# Nanobody recognition of an Xre/MbcA/ParS-like antitoxin

A surface that mixes aromatic rings and aliphatic side chains with arginines and a glycine-rich tail poses a chemical problem: a binder has to cover the nonpolar parts without leaving polar groups cut off from both water and a partner. The target here is an antitoxin Xre/MbcA/ParS-like toxin-binding domain-containing protein, and the binder is a nanobody (VHH). Nothing has been measured at the bench, and all structures and effects on binding are a model's predictions.

Target sequence: MATTGFLHQVISDEGFIAANTLAKVLHITQNDLAEVTGLSRDSVTKSARCKSRSTQARLRDTVEIINRVAEWSGGVGRAFAWFRSQPLPSFGDKTAEDLVKEGRAEAVKAYLARIADGGYA

Starting nanobody: EVQLVESGGGLVQAGGSLRLSCAASGFTMIFAKMGWYRQAPGKQRVVVASILLDIFTDYANSVKGRFTISRDNAKNTVYLQMNSLKPEDTAVYYCARAKGPLSLEADSWGQGTQVTVSS

In silico complex, binder last:
């Protein structure tokens, strides 16, 4: 399976994430995507709102985290399951989803960067 | 200094179970891919199981459905639960830290623990 294909599937040539495409790739509804990302329903479903700077930042954080894990898990589905469901002991058993919704996506990215370096400090 | 210490090996009859433990020191296990390897007499050391991010586990075909890798991050310890053991599972079992999340090569090894399965 080509894990690099996830980014190509969800990011347009102009660099925007299409929320409807992302929801389809993750096998969820747009309403579910709003819940997963902590965005309003209108931010996900309305084109102008979806392209806003703040909405795109949240979508990009979500996609980047899922993509990094997908590179290791062998699939977007396994990475998304991890994103939503795996408690992270370093963060009081919050999931990556919880942390992104709290505005702490950079903490998750730093955590994953340590894993990418092979566990070396 | 990285140290890995295996325990839990022994003699068991075919069909029995054993649980191997590997206590780690000198690094924080949650950031590493960990693995169990085994070396049967006269054979090369081969990977048996690996774990990354607590839930991404992989197994050699010969042990799928019988062996389970897990870890306890609070104890900095990785486990191998071995059920339905067969004489062909007889080997020295090694705990190892992988060089990276996509690697089967190890940068650190334990001393090994003997598992002997009698028929």
């Amino acid at each position: 399976m080509a894990t690099t294909g996830f980014l190509h599937q969800v990011i347009s040539d102009e660099g925007f994430i299409a929320a409807n495409t992302l929801a389809k790739v993750l096998h969820i509804t747009q309403n579910d995507l709003a819940e997963v990302t902590g965005l309003s329903r209108d931010s996900v479903t309305k084109s102008a709102r979806c392209k806003s700077r703040s909405t795109q930042a949240r979508l990009r954080d979500t996609v980047e985290i899922i993509n990094r894990v997908a590179e290791w898990s062998g699939g977007v589905g396994r990475a998304f399951a991890w994103f939503r469901s795996q408690p992270l002991p370093s963060f009081g058993d919050k999931t990556a989803e919880d942390l992104v919704k709290e505005g702490r996506a950079e903490a998750v990215k730093a955590y994953l960067a340590r894993i990418a370096d092979g566990g070396y400090a | 200094e990285v140290q890995l210490v295996e325990s839990g090996g022994g003699l068991v009859q075919a069909g029995g179970s054993l649980r191997l433990s590997c206590a780690a020191s000198g690094f924080t296990m949650i950031f590493a891919k960990m693995g169990w390897y085994r070396q049967a007499p006269g054979k090369q050391r081969v990977v048996v199981a690996s774990i990354l991010l607590d839930i991404f586990t992989d197994y050699a075909n010969s042990v799928k459905g019988r062996f389970t890798i897990s870890r306890d991050n609070a104890k900095n310890t990785v486990y191998l639960q071995m059920n339905s053991l067969k004489p062909e599972d007889t080997a020295v079992y090694y705990c190892a830290r992988a060089k990276g999340p996509l690697s089967l090569e190890a940068d650190s090894w334990g001393q090994g623990t003997q598992v002997t399965v009698s028929s």

Numbering runs sequentially along each chain and follows no antibody scheme. Every substitution is in the nanobody. Each mutant is built from and compared with the template, meaning the best design so far.

In the starting complex, F31 of CDR1 lies against target Y111, R114 and I115. CDR2 residues L52, L53, I55 and F56 cover the helical surface around target W72 and W82. CDR3 reaches target W72 through P101 and L102, and target Y120 through R97 and D107.

## CDR1 and the target's Y111 helix

F31A decreases predicted affinity. The phenylalanine rests on target Y111, R114 and I115, and its backbone hydrogen bonds to that of target G119. With alanine, the model cannot place the nanobody reliably. A methyl group is probably too short to reach this helix face.

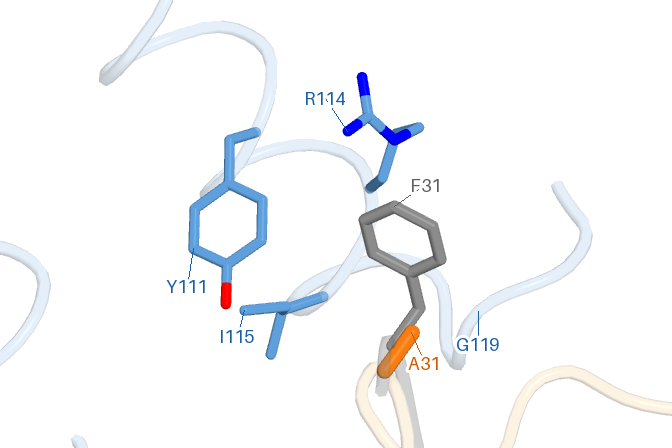
F31A beside target Y111, R114, I115 and G119, with the old side chain in gray, the new one in orange and target residues in blue. Dashes in these pictures mark polar contacts in a single prediction; the text counts only contacts that most of the models share.

F31L with D107V ranks about level with the template, which is kept. Leucine still meets target Y111, R114, I115 and G119, though the backbone hydrogen bond is gone. Valine gives up the aspartate's hydrogen bond to target Y120 and finds no lasting partner. Unless the two effects cancel, neither the aromatic ring nor these hydrogen bonds seems essential.

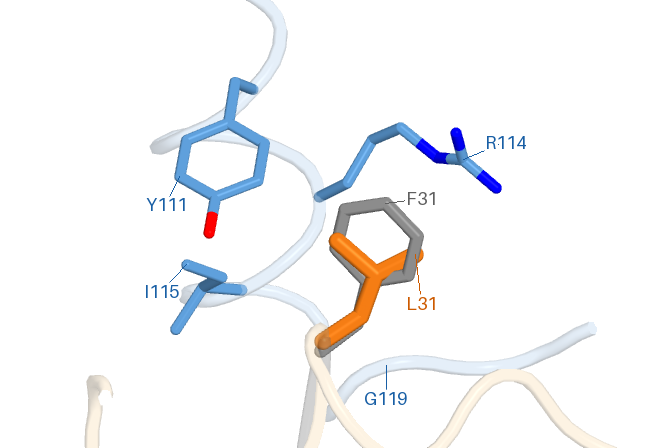
F31L with target Y111, R114, I115 and G119.

## The tryptophan patch and its flanking loops

For L53Y, the predicted effect is negative. Leucine sits among target W72, W82 and I115, whereas the tyrosine mutant has no well-defined binding mode. This nonpolar recess may lack both room for the ring and a partner for its hydroxyl.

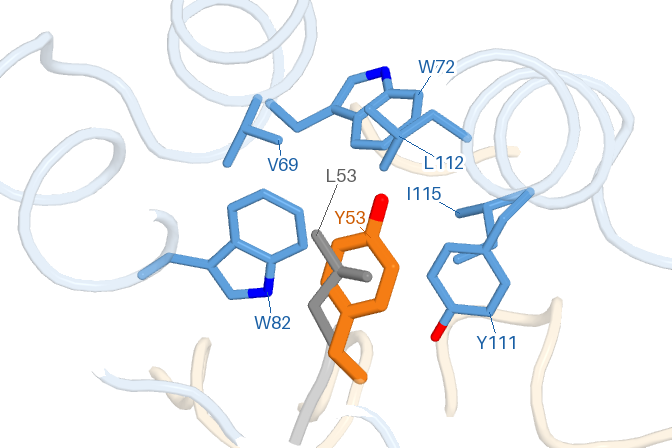
L53Y among target V69, W72, W82, Y111, L112 and I115.

The mutant combining I30L and R97L ranks lower. In the template, I30 of CDR1 only grazes target S90 and Y111, while R97 of CDR3 lies against target Y120. After the substitutions, the predicted complex is uncertain. Losing the arginine's contact with the ring is a plausible cause, but the change of shape at position 30 cannot be excluded.

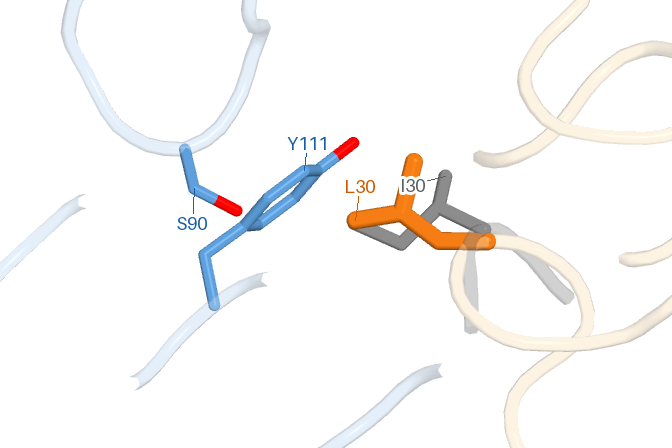
I30L near target S90 and Y111.

With L102F in CDR3, predicted affinity decreases. Leucine leans on target W72, and phenylalanine leaves the nanobody without a dependable placement. Although aromatic rings can stack on tryptophan, the smaller, branched side chain appears to fit this spot better.

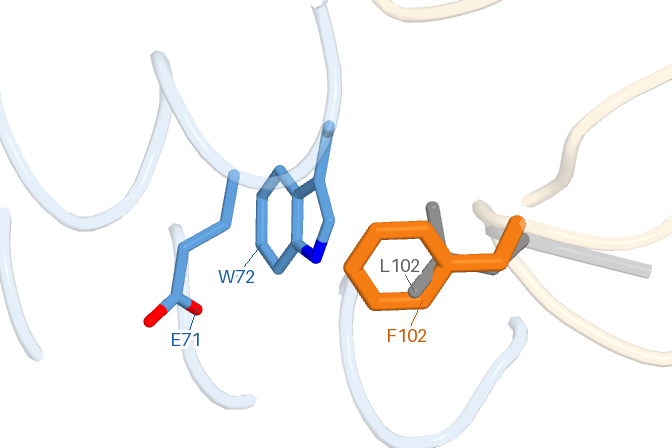
L102F next to target E71 and W72.

G100H, in the same loop, has a negative predicted effect. Glycine makes no persistent contact with the target and the mutant's placement is unresolved, so contacts do not explain the result. Glycine may permit a backbone turn that presents the neighbouring P101 and L102 to the target.

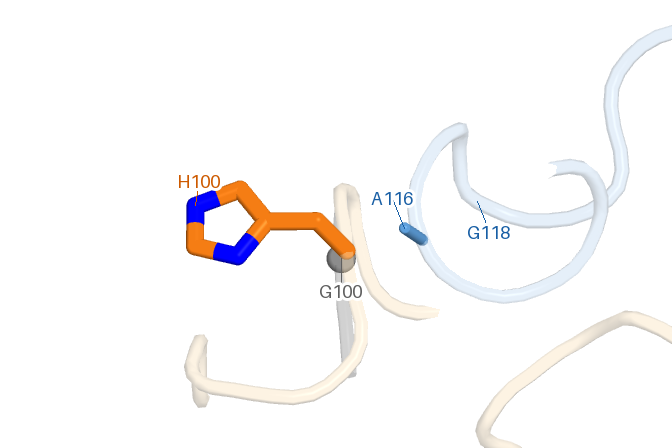
G100H with target A116 and G118.

Together, D54R and D107G rank below the template. D54 of CDR2 brushes target Q86, and D107 of CDR3 hydrogen bonds to target Y120. The mutant yields no trustworthy complex. It replaces two negative charges with one positive charge and may loosen CDR3, but these effects cannot be separated.

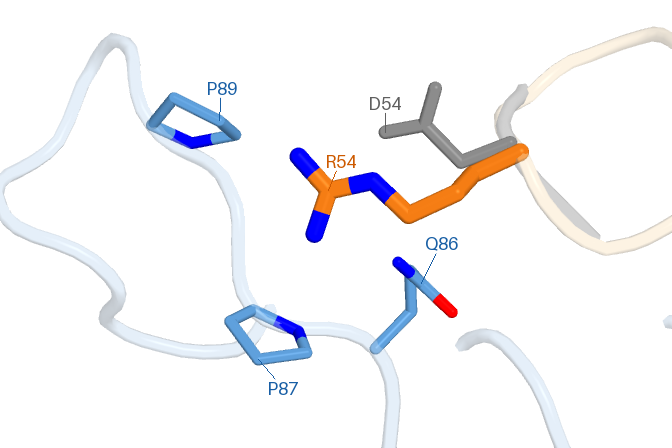
D54R near target Q86, P87 and P89.

Pairing L53H with P101T decreases predicted affinity. Both original residues touch target W72, with the leucine also reaching target W82 and I115, and the proline target A116. The mutant's contacts cannot be assigned with confidence. Added polarity on a nonpolar patch could be responsible, as could the loss of proline's rigidity.

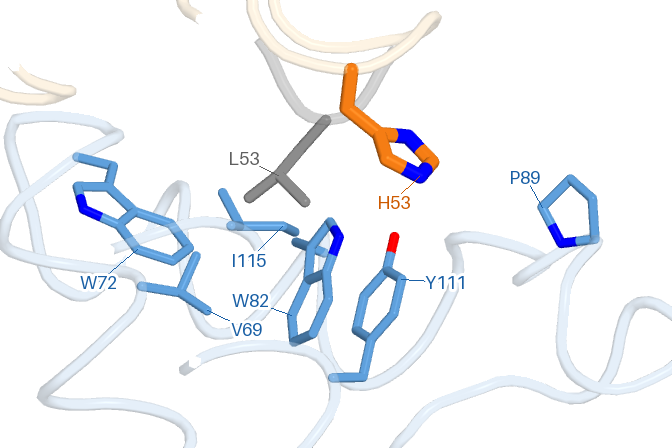
L53H among target V69, W72, W82, P89, Y111 and I115.

For D54H plus K99H, the predicted effect is negative. Both positions are peripheral: the aspartate skims target Q86, and the CDR3 lysine skims target G118. The model nevertheless settles on no clear arrangement for the mutant, which such faint contacts do not explain.

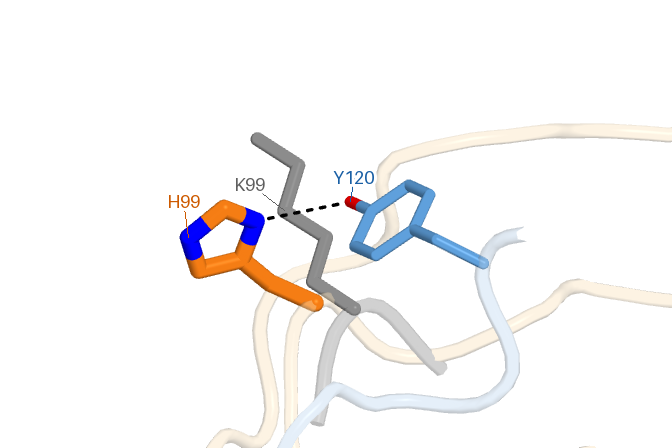
K99H with target Y120.

A CDR2 mutant carrying D54T and F56V ranks lower. F56 spans target V69, S73, R78 and W82, while D54 hardly reaches target Q86. The mutant's binding mode is uncertain. Valine probably covers too little of the surface under the ring, although every mutant that alters D54 also ranks lower, and neither substitution is tested alone.

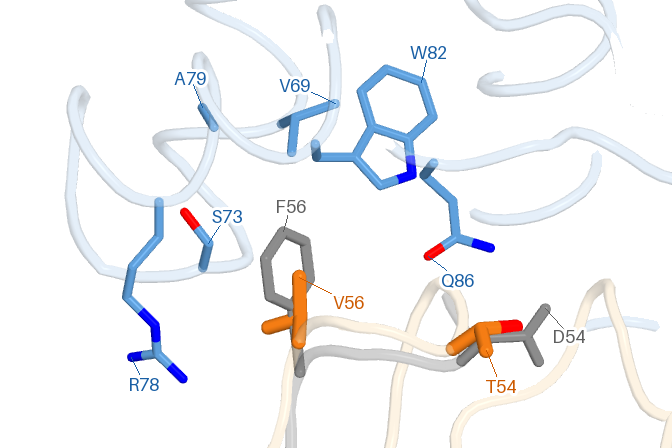
F56V and D54T with target V69, S73, R78, A79, W82 and Q86.

## Target R114 and the Q86 to S90 loop

With F31E, predicted affinity increases greatly, and this mutant replaces the starting design as the template. Glutamate keeps contact with target Y111 and R114 and adds a salt bridge to that arginine, while the backbone hydrogen bond to target G119 is lost. Nanobody L53 also gains contact with target V69 and Y111. The likely advantage is a side chain whose methylene groups lie along the helix while its tip pairs with the arginine, perhaps seating CDR2 more closely as well.

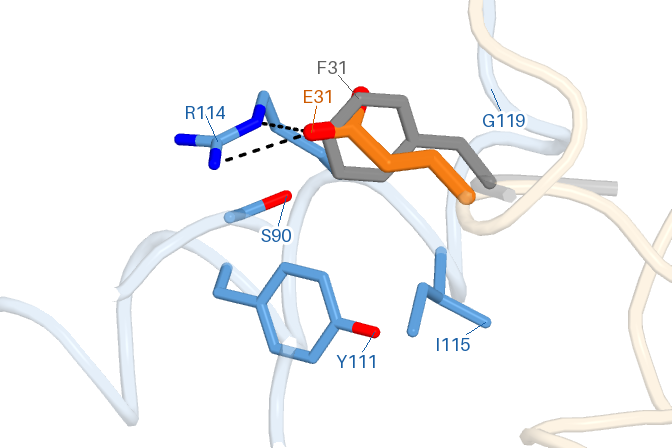
F31E with target S90, Y111, R114, I115 and G119.

Adding I55V and A98L gives a mutant that ranks higher, and both substitutions pass into the template. Isoleucine at CDR2 position 55 touches target W82, whereas valine touches target Q86. In CDR3, alanine has a marginal contact with target G118, and leucine has no consistent one. The contacts offer no clear reason for the gain, and neither substitution can be credited alone.

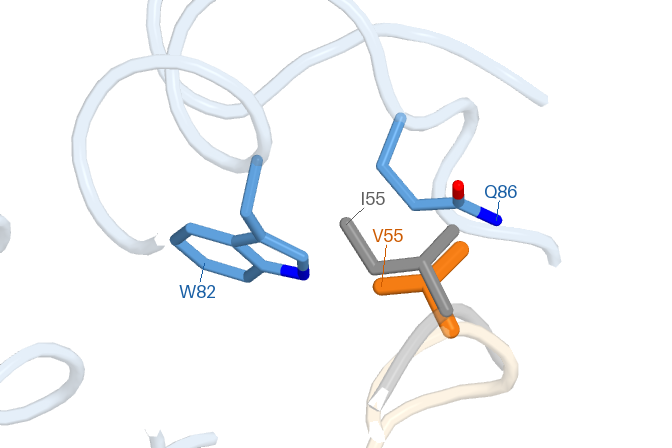
I55V with target W82 and Q86.

I30E has a positive predicted effect and is also carried forward. Isoleucine makes only glancing contact with target S90, Y111 and I115. Glutamate settles against target P89, S90 and Y111, hydrogen bonding to the serine's backbone and to the serine and tyrosine side chains. A carboxylate seems to suit this cluster of donors, which a hydrocarbon side chain cannot satisfy.

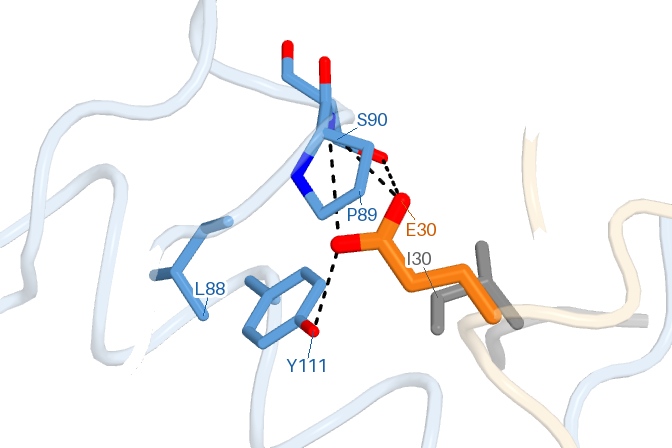
I30E beside target L88, P89, S90 and Y111.

E31Y leaves predicted affinity about the same, so the template keeps glutamate. In this background, both side chains lie against target Y111, R114 and I115. Tyrosine trades the salt bridge for hydrogen bonds to target S90 and R114. Taken with alanine, leucine and phenylalanine at this position, the result suggests that what matters is enough length plus a polar group that engages the arginine, with or without a charge.

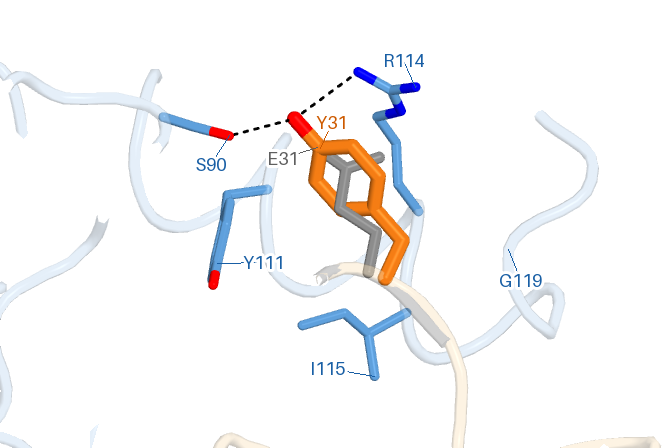
E31Y with target S90, Y111, R114, I115 and G119.

## CDR3 and the target's C-terminal tail

For K99Q with D107K, the predicted effect is neutral, and neither substitution is kept. In the template, K99 lightly touches target D117, G118 and Y120, and D107 now only grazes target Y120. The replacements are similarly loose, with glutamine near target G118 and lysine near target D117 and G118. Such weak engagement may be why the pair is tolerated despite a charge reversal.

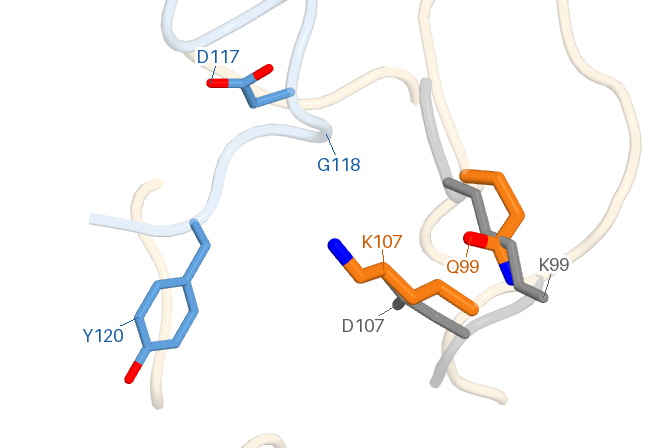
K99Q and D107K near target D117, G118 and Y120.

## CDR2 and the surface around target R78

F56W ranks far lower than the template and is not retained. Tryptophan meets the same target residues as phenylalanine, namely V69, S73, R78 and W82, so the identity of the partners does not explain the drop. The larger indole may fit poorly in a space that suits a phenyl ring.

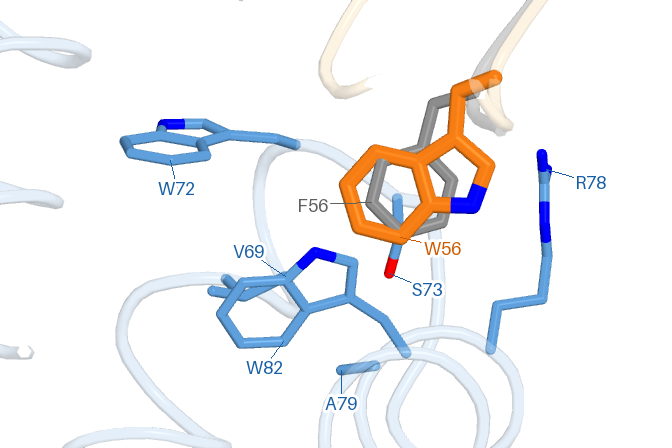
F56W among target V69, W72, S73, R78, A79 and W82.

## The whole interface

The best design of the series carries I30E, F31E, I55V and A98L. It ranks far higher than the starting nanobody, and its interface is predicted with confidence.

Its sequence: EVQLVESGGGLVQAGGSLRLSCAASGFTMEEAKMGWYRQAPGKQRVVVASILLDVFTDYANSVKGRFTISRDNAKNTVYLQMNSLKPEDTAVYYCARLKGPLSLEADSWGQGTQVTVSS

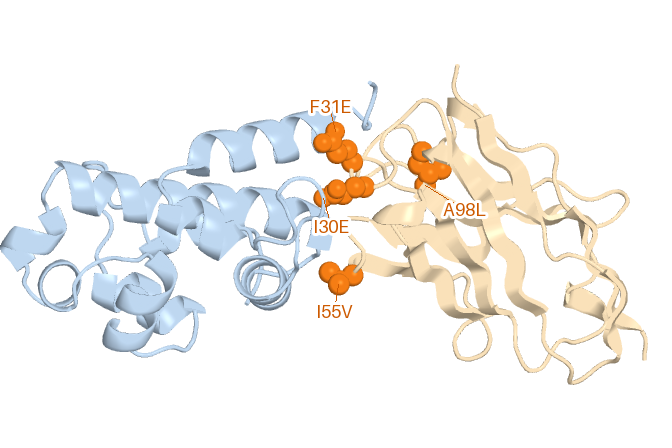
The final complex, with the target in pale blue, the nanobody in pale orange and the side chains that differ from the start as orange spheres.

The predictions favor a closely fitted nonpolar centre with polar partners along one edge. In the centre, nanobody L52, L53, P101 and L102 gather around target W72, and L53 extends to target V69, W82, Y111 and I115. Nanobody F56 covers target V69, S73, R78 and W82. Leucine at 53 and 102 and phenylalanine at 56 are preferred over every alternative tried.

Along the edge, the predictions favor glutamate at nanobody position 30, where it accepts hydrogen bonds from target S90 and Y111. Position 31 does best with a side chain that both lies along the helix and bonds to target R114, as glutamate and tyrosine do. Nanobody V55 and L98 are supported only as a pair. Nanobody R97 against target Y120 and framework N73 against target P89 complete the interface, while positions 99 and 107 appear to tolerate some change.

The changes to avoid, by these predictions, are larger aromatics at nanobody positions 53, 56 and 102, trimming position 31 to alanine, and replacing G100 with histidine. Paired substitutions also argue, less firmly, against making the centre more polar, shrinking F56, or altering D54 or R97 of the nanobody.